User: The target is the GRF-like zinc ribbon domain-containing protein from Penicillium.

Target sequence: MHIHTGIVPLAPAPDTGPNCMRCGKPSDEFVTETSNRNNNEGRPYFKCVPCNKFLVFNDTRGNDPDNPACSCGVSSKRQAAGHYRQVPRGVHYVCRLGRCNFYVPQMGNTGRQVSLEDVEEELLQLLVRFCVI

Starting binder: QTKREAILEFIKLLFQQMAYSDGQTFSQQTNQILSVIDKYLNKKDFLKAIKALNKETGNNPTTVEEIMEIYKRRLRRRRRRRDDDDDDDLFQ

This is the structural model for those sequences.
Amino acid sequence: MHIHTGIVPLAPAPDTGPNCMRCGKPSDEFVTETSNRNNNEGRPYFKCVPCNKFLVFNDTRGNDPDNPACSCGVSSKRQAAGHYRQVPRGVHYVCRLGRCNFYVPQMGNTGRQVSLEDVEEELLQLLVRFCVI
Amino acid sequence: QTKREAILEFIKLLFQQMAYSDGQTFSQQTNQILSVIDKYLNKKDFLKAIKALNKETGNNPTTVEEIMEIYKRRLRRRRRRRDDDDDDDLFQ
């Protein structure tokens, strides 16, 4: 008998690339280069080439079904900003389908945005390995 | 203080993601995570995170109970009989 019970698995990745939110044209799929410094190396993603606009990663990373729902009515995707944003490595939620502009920062108990800058590398590697973010 | 809060939240999320594993895989993954956690959290913070996980999973004690049993086994293997008084305020 398996002793596993409880928390449901991660919500699914997009089956097909979304159409661009700006121009409506189909997106194309790419893979994040190994030189990436934001823990995204090797991740597949959809991008609108005419608009030069990133739409969504094509994986289940961060797809906790308990995340707040995006404007599409489905659970959102937890992800982290890059190092050069207003809150460096700030954790936030986006549409896991790449179909809406939903954006909500993940706030801690002190009312400040949670940041991966506060997490040491060993824990960060576990978070990535287990698709938490 | 913000660092501690972020670590507690992410540890809770890690255990939520692991709870879907079979029992042997779950036990091995929990031991890996506890090895990392020992560097960053005290006993009180760990118990707080596990209690929050239990509240979120409702009345599913299997996940929380198994994590606690693995944690207890780690403490027994360390043979740390004298450190309780020394550890009381380290992580307050």
């Amino acid at each position: 008998m398996h002793i596993h019970t409880g928390i449901v698995p991660l919500a699914p990745a997009p089956d097909t690339g979304p159409n661009c939110m700006r121009c409506g044209k189909p997106s194309d799929e790419f893979v994040t280069e190994t030189s990436n410094r934001n823990n995204n190396e090797g991740r597949p993603y959809f991008k609108c080439v005419p608009c030069n606009k990133f739409l969504v990663f094509n994986d289940t990373r961060g797809n906790d079904p308990d995340n707040p729902a995006c404007s599409c009515g489905v659970s959102s995707k937890r992800q982290a900003a890059g190092h050069y944003r207003q809150v460096p490595r700030g954790v936030h939620y986006v549409c896991r389908l790449g179909r809406c502009n939903f954006y909500v920062p993940q706030m801690g108990n002190t009312g400040r945005q949670v940041s991966l800058e506060d997490v040491e590398e060993e824990l960060l590697q576990l978070l990535v390995r287990f698709c938490v973010i | 203080q913000t660092k501690r809060e972020a670590i507690l939240e992410f540890i809770k999320l890690l255990f939520q993601q692991m709870a879907y594993s079979d029992g042997q895989t779950f036990s091995q993954q929990t031991n890996q995570i506890l090895s990392v956690i020992d560097k960053y959290l005290n006993k009180k913070d760990f118990l707080k995170a596990i209690k929050a996980l239990n509240k979120e999973t409702g009345n599913n004690p299997t996940t929380v109970e198994e994590i606690m049993e693995i944690y207890k086994r780690r403490l027994r293997r360390r043979r740390r009989r004298r450190d309780d008084d020394d550890d009381d305020d380290l992580f307050q």

Every structure and outcome here is a computed prediction, with no experimental confirmation.

The first trial is T62E, in the binder's fourth helix, where T62 has no lasting contact with the target. Would you call the result a stronger or weaker binder?

Expert: Stronger, as predicted, so it becomes the current lead. E62 makes no lasting contact either, but the pose shifts: binder E9 gains a hydrogen bond to target Q106, and binder F10 meets target V91 and S115. Any benefit is probably indirect.

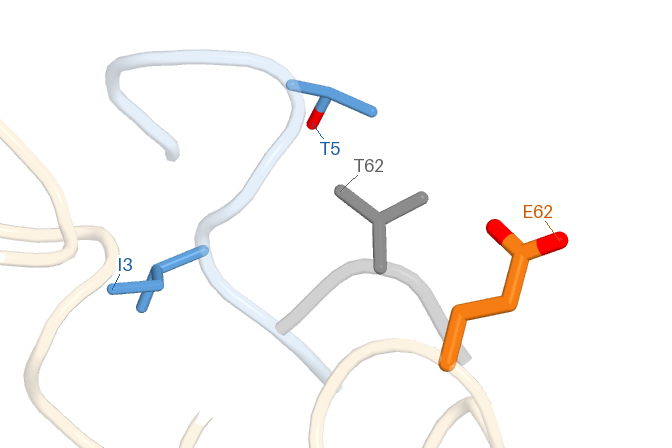
T62E near target I3 and T5, with the old side chain gray, the new one orange and target residues blue. These views use one predicted model apiece and draw its polar contacts as dashes; the text counts only contacts that most of the models share.

User: Imagine adding M18L, Y20K and N60H. In helix 1, M18 rests on target F130, and Y20 on target V8, P9, L10 and P65; loop residue N60 grazes target H4. How would affinity compare?

Expert: Predicted affinity is higher, and all three replacements are kept. The pose shifts again, and K20 forms salt bridges with target D64 and D66, while L18 and H60 make no lasting contact. A positive charge plausibly suits that acidic loop, though its effect is not isolated.

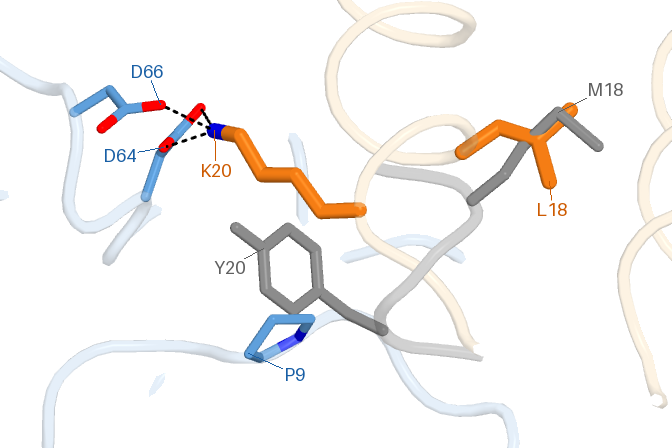
Y20K and M18L with target P9, D64 and D66, the old binder laid onto the new pose.

User: E5, in helix 1, lies against target T110. What does E5D do to binding strength?

Expert: Predicted strength is unaffected, so E5 stays. The shorter D5 nestles against target G108, N109 and T110, hydrogen bonding to the last two. Binder Y40 loses its hydrogen bond to target E120, which may offset the gain.

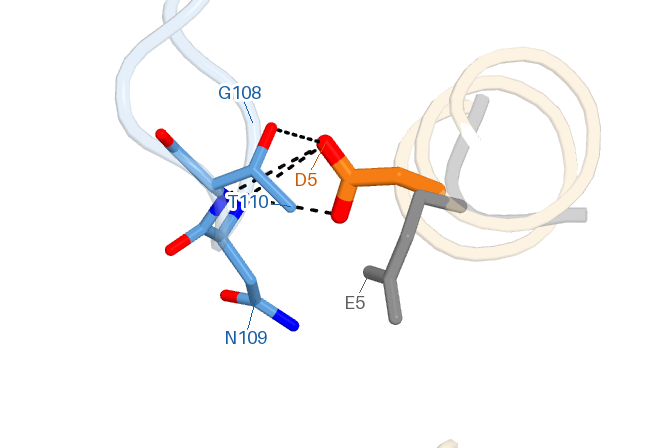
E5D with target G108, N109 and T110.

User: Judge F10L, Q17A and A19I, all in helix 1. F10 contacts target V91, V114, S115, L116, V119 and L127. Q17 touches target V132 and hydrogen bonds to the F130 backbone, while A19 has no regular partner. Does binding drop?

Expert: No, it is predicted to climb, giving a new lead. L10 retains target V114, L116 and L127, A17 only brushes the target, and I19 stays clear. Binder Q32 gains a hydrogen bond to target R129. Leucine may fit this hydrophobic patch more comfortably than a ring, but the replacements share the credit.

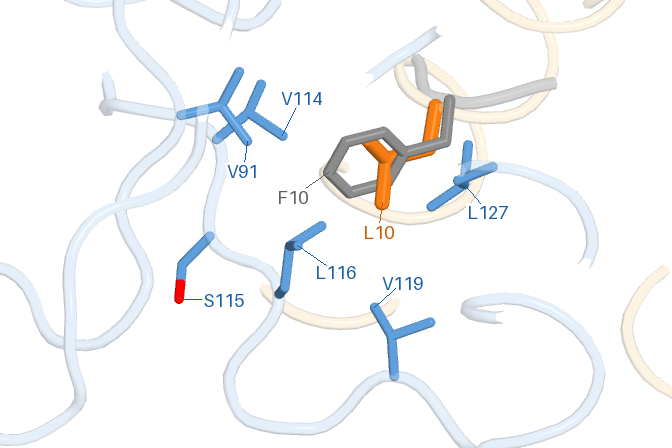
F10L with target V91, V114, S115, L116, V119 and L127.

User: In helix 1, L13 touches target R78 and V132, and L14 touches target L126, L127, F130 and V132. In helix 2, Y40 hydrogen bonds to target E120. Would L13A, L14V and Y40F make a stronger or weaker binder?

Expert: Weaker in the prediction, so the lead stands. A13 loses target R78, V14 loses L127 and V132, and F40 lacks the hydroxyl that bonded to E120. Thinner hydrophobic packing and the missing bond could both contribute.

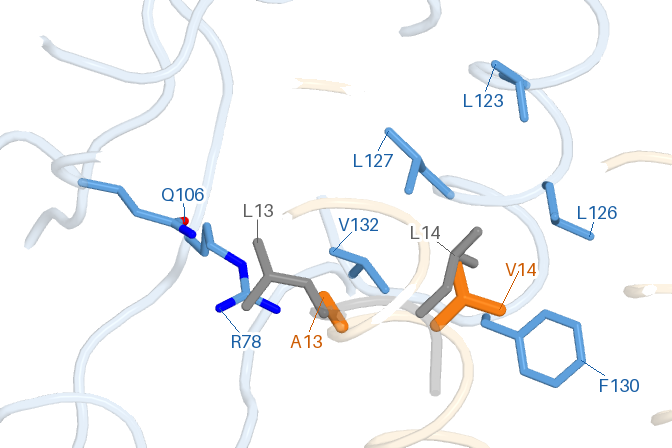
L14V and L13A with target R78, Q106, L123, L126, L127, F130 and V132.

User: Suppose the lead takes A6K, E9Q and L18V, all in helix 1. A6 grazes target V114 and S115, E9 touches target V114 and hydrogen bonds to Q106, and L18 grazes target F130. How does affinity compare?

Expert: Computed affinity is comparable, and none is adopted. K6 reaches target S115, V119 and the E117 backbone, and V18 settles on F130, but Q9 loses the bond to Q106. Gains and losses may cancel.

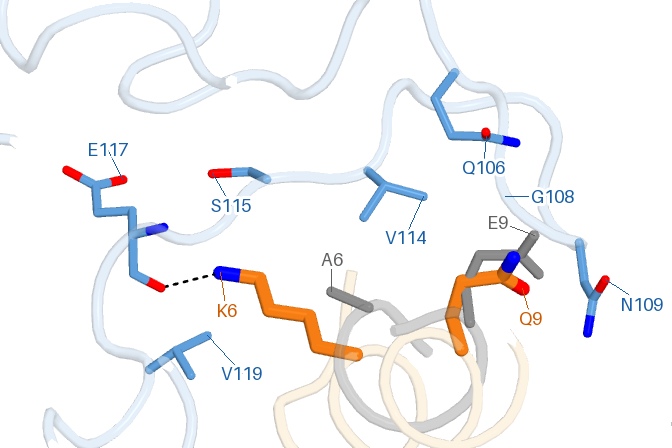
E9Q and A6K with target Q106, G108, N109, V114, S115, E117 and V119.

User: Binder E9, Q32 and Y40 hydrogen bond to target Q106, R129 and E120, respectively. What is the impact of E9D, Q32R and Y40A?

Expert: Predicted binding strength decreases sharply, and the lead is unchanged. The variant cannot be placed reliably, so its contacts are unknown. Chemically, D9 has less reach, R32 could repel target R129, and A40 has neither ring nor hydroxyl; any of these might matter.

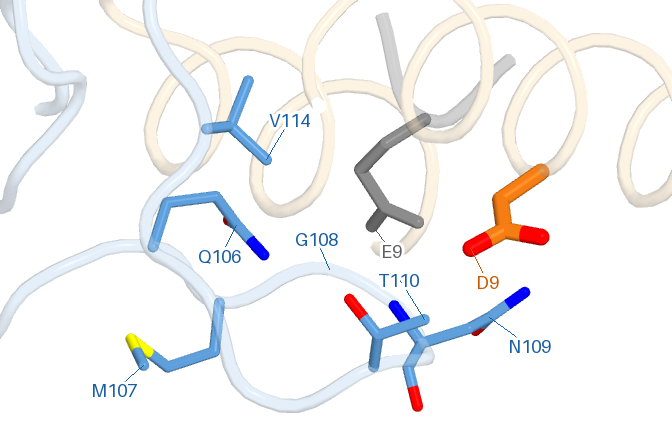
E9D with target Q106, M107, G108, N109, T110 and V114, the variant laid onto the earlier design's pose.

User: N59 sits in a binder loop with no persistent target contact. Does binding drop with N59E?

Expert: No, it holds steady in the model, and N59 is retained. E59 also stays away from the target, so its charge probably has little to act on.

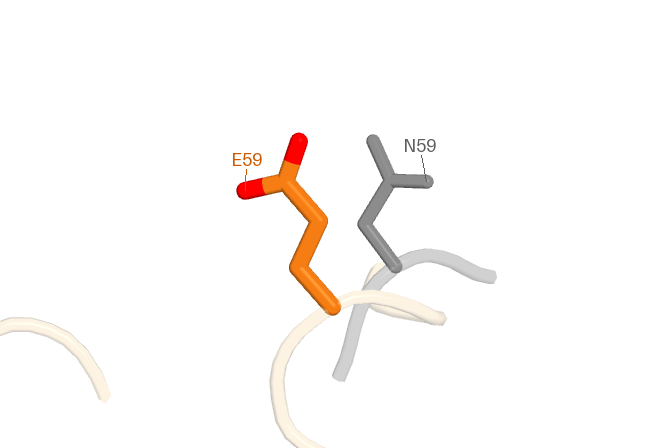
N59E, with no target residue close enough to be drawn.

User: Early in helix 1, K3 touches target D118, A6 skims target V114 and S115, and I7 skims target L123. Would K3V, A6V and I7W give a stronger or weaker binder?

Expert: Neither; the prediction is comparable, so the lead stays. W7 lies against target L123 and hydrogen bonds to E120, but binder Y40 loses its own bond to E120. V3 loses contact and V6 only skims the surface. This looks like an exchange of contacts with little net gain.

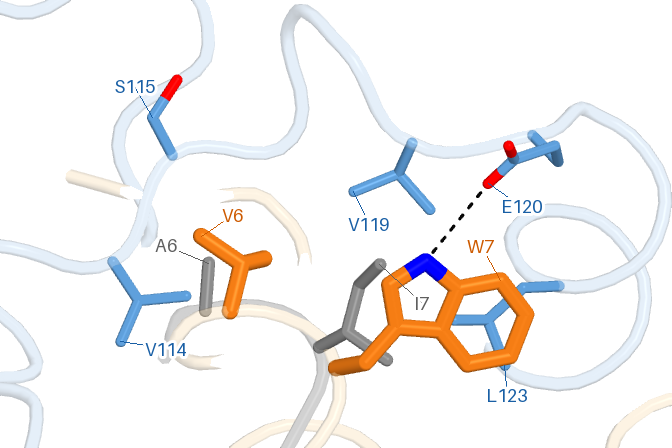
I7W and A6V with target V114, S115, V119, E120 and L123.

User: Imagine E5R, A6H and L14F. E5 hydrogen bonds to target T110, A6 lightly touches target V114 and S115, and L14 sits among target L126, L127, F130 and V132. How would affinity compare?

Expert: Predicted affinity is much lower, and the variant is dropped. No dependable pose emerges to explain it. F14 might crowd a site that fits leucine, or the charge reversal at binder position 5 might be unfavorable, but neither is tested alone.

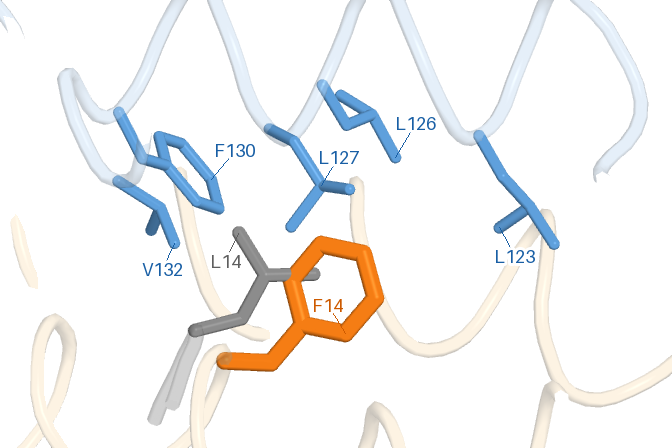
L14F with target L123, L126, L127, F130 and V132.

User: A6 still only grazes target V114 and S115, while I33, in helix 2, rests on target L126 and F130. How do A6N and I33V affect binding strength?

Expert: Predicted strength increases, and this becomes the current lead. N6 hydrogen bonds to the target's S115 backbone, and V33 keeps both hydrophobic partners. Binder I7 now lies against target V119 and L123, although binder E9 loses its bond to Q106. The small amide may help seat helix 1, though I33V could also contribute.

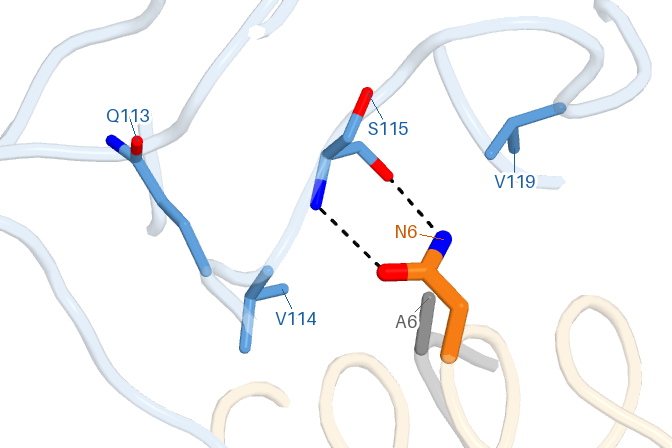
A6N with target Q113, V114, S115 and V119.

User: E9 now touches target G108 and V114 and hydrogen bonds to the N109 backbone, while L18 rests on target F130. Does binding drop with E9R and L18N?

Expert: Yes, it is predicted to drop steeply, so neither is kept. R9 retains only target V114. N18 still meets F130, but sets a polar group against an aromatic ring. Both the lost backbone bond and that mismatch are plausible causes.

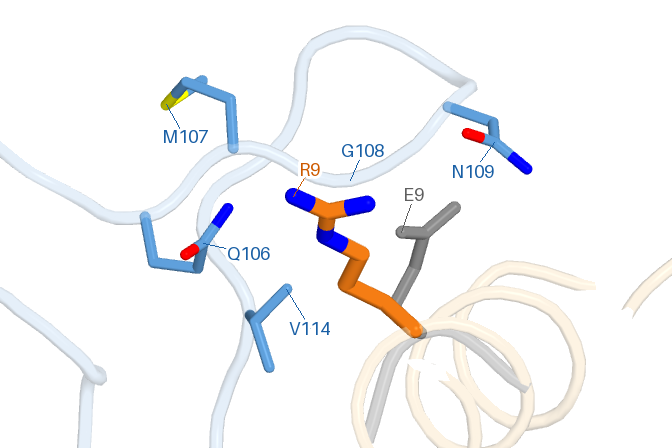
E9R with target Q106, M107, G108, N109 and V114.

User: E9 and L18 have those same partners, and Y40 touches target L123 and hydrogen bonds to E120. Would E9L, L18M and Y40H be stronger or weaker?

Expert: Far weaker by prediction, and the lead stands. L9 touches target Q106 and V114 but loses the N109 bond. M18 keeps F130, and H40 keeps E120 but loses L123. Binder N6 also loses its backbone bond, and binder I7 its packing, suggesting that helix 1 is less well seated.

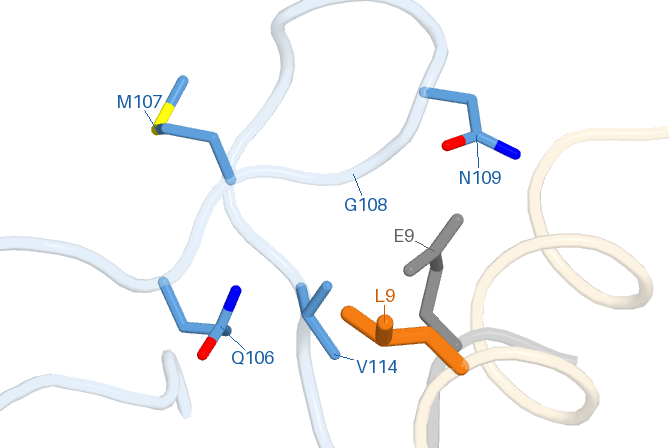
E9L with target Q106, M107, G108, N109 and V114.

User: Imagine A17R and S35D. A17 brushes target F130 and V132, and S35, in helix 2, has no regular partner. How would affinity compare?

Expert: Modelled affinity is roughly unchanged, so neither is carried forward. R17 forms a salt bridge with target D64, hydrogen bonds to the F130 backbone and touches target L10 and V132, while D35 stays clear. The contacts do not explain why nothing improves.

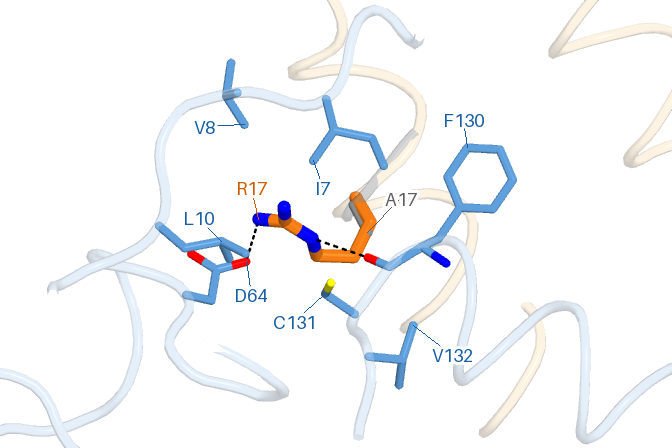
A17R with target I7, V8, L10, D64, F130, C131 and V132.

User: I37, in helix 2, only just reaches target L123. What is the impact of I37A?

Expert: Predicted binding strength is unaffected, and I37 remains. A37 loses that contact while binder V36 picks up L123, so bulk at position 37 seems dispensable.

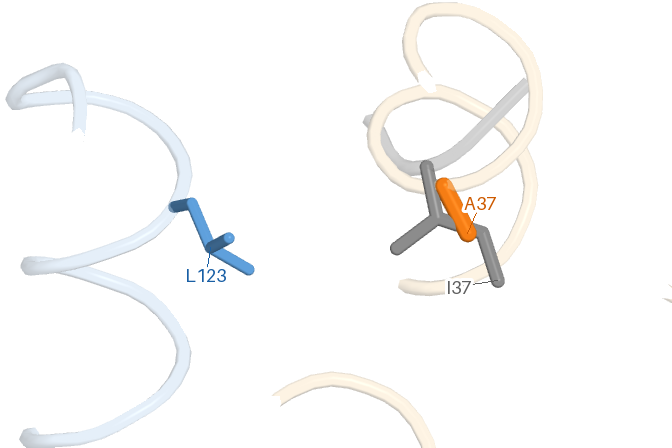
I37A with target L123.

User: Judge T2R, E9N and Q29N. T2 grazes target R112, E9 touches target G108 and V114 and bonds to the N109 backbone, and Q29, in helix 2, rests on target F130. Does binding drop?

Expert: No, it climbs in the prediction, and all three join the lead. N9 and N29 preserve their predecessors' contacts, and R2 lies against target R112 despite the like charge. Binder L14 gains target L127, K20 gains P9, and Q32 gains L126. Closer overall packing may be responsible, but no single replacement can be credited.

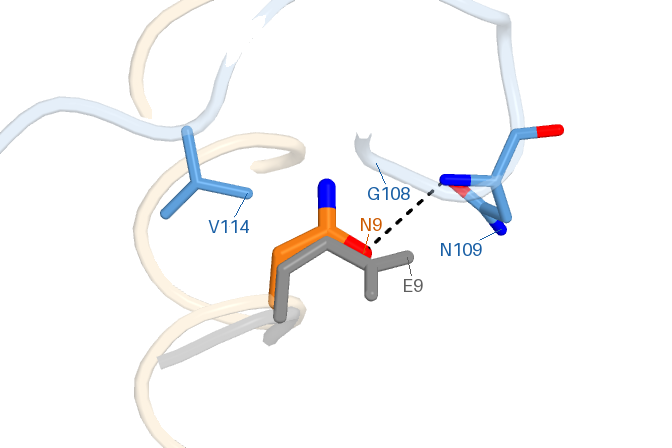
E9N with target G108, N109 and V114.

User: A17 now skims target V8, F130 and V132, and loop residue D22 shares a backbone hydrogen bond with target I7. Would A17R with D22A be stronger or weaker?

Expert: Predicted to be weaker, so the lead is kept. R17 again bonds to target D64 and the F130 backbone, but A22 only brushes target T5, G6 and I7, without the backbone bond. Since A17R appeared harmless alongside S35D, D22A is the likelier cause, although the lead has changed since then.

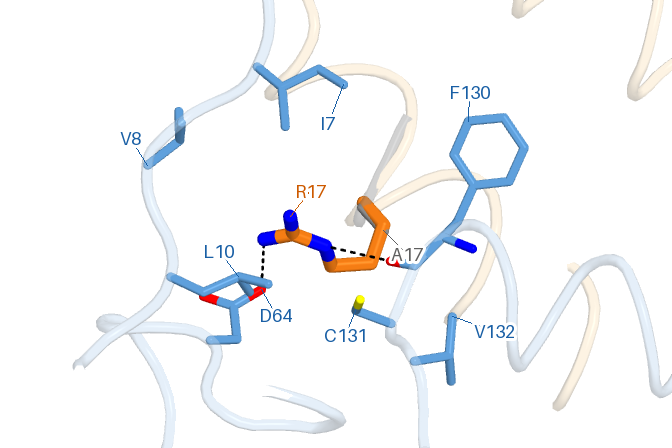
A17R with target I7, V8, L10, D64, F130, C131 and V132.

User: Imagine S21N and D38A. Loop residue S21 touches target I7, while D38, in helix 2, has no lasting contact. How would affinity compare?

Expert: Expected affinity is much lower, and both are discarded. N21 keeps target I7 and bonds to the V8 backbone, and A38 stays clear. However, the pose shifts, binder D22 loses its backbone bond, and binder L14 loses target L127. The larger residue may displace the loop, though D38A could act indirectly.

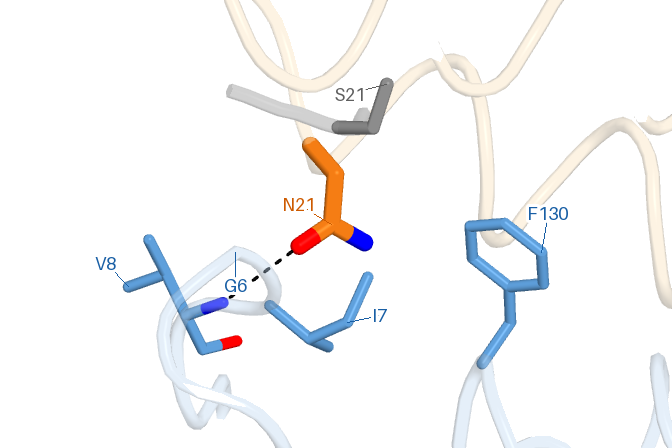
S21N with target G6, I7, V8 and F130.

User: Which design is best overall?

Expert: The lead reached with T2R, E9N and Q29N, which also carries T62E, M18L, Y20K, N60H, F10L, Q17A, A19I, A6N and I33V. It is predicted to bind far better than the start, with a confidently modelled interface.

Its sequence: QRKRENILNLIKLLFQALIKSDGQTFSQNTNQVLSVIDKYLNKKDFLKAIKALNKETGNHPETVEEIMEIYKRRLRRRRRRRDDDDDDDLFQ

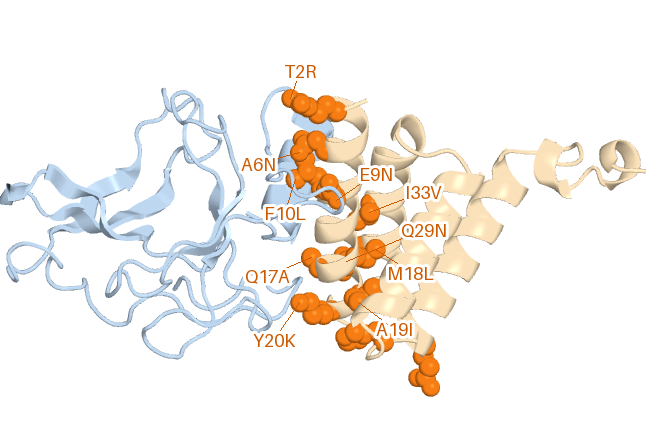
The whole final complex, with the target pale blue, the binder pale orange and side chains that differ from the start as orange spheres.

User: What does this target want from a binder?

Expert: The predictions favor a hydrophobic core supplied by helices 1 and 2. Leucines at binder positions 10, 13, 14 and 18, with I7, V33 and V36, cover target V114, L116, V119, L123, L126, L127, F130 and V132.

Around that core, they favor small amides at binder positions 6 and 9 for the target's S115 and N109 backbones, and an acid at 5 near target T110 and R112. Binder K20 pairs with target D64 and D66, K39 with E120 and E122, Q32 with R129, and Y40 with E120. Binder S21 and D22 hold the loop against target I7.

They argue against resizing binder L14, replacing Y40, putting arginine, leucine or aspartate at position 9, or disturbing positions 21 and 22. Each warning comes from combined replacements, so individual blame is uncertain. Extra contacts alone, as with D5, W7 or R17, bring no predicted gain.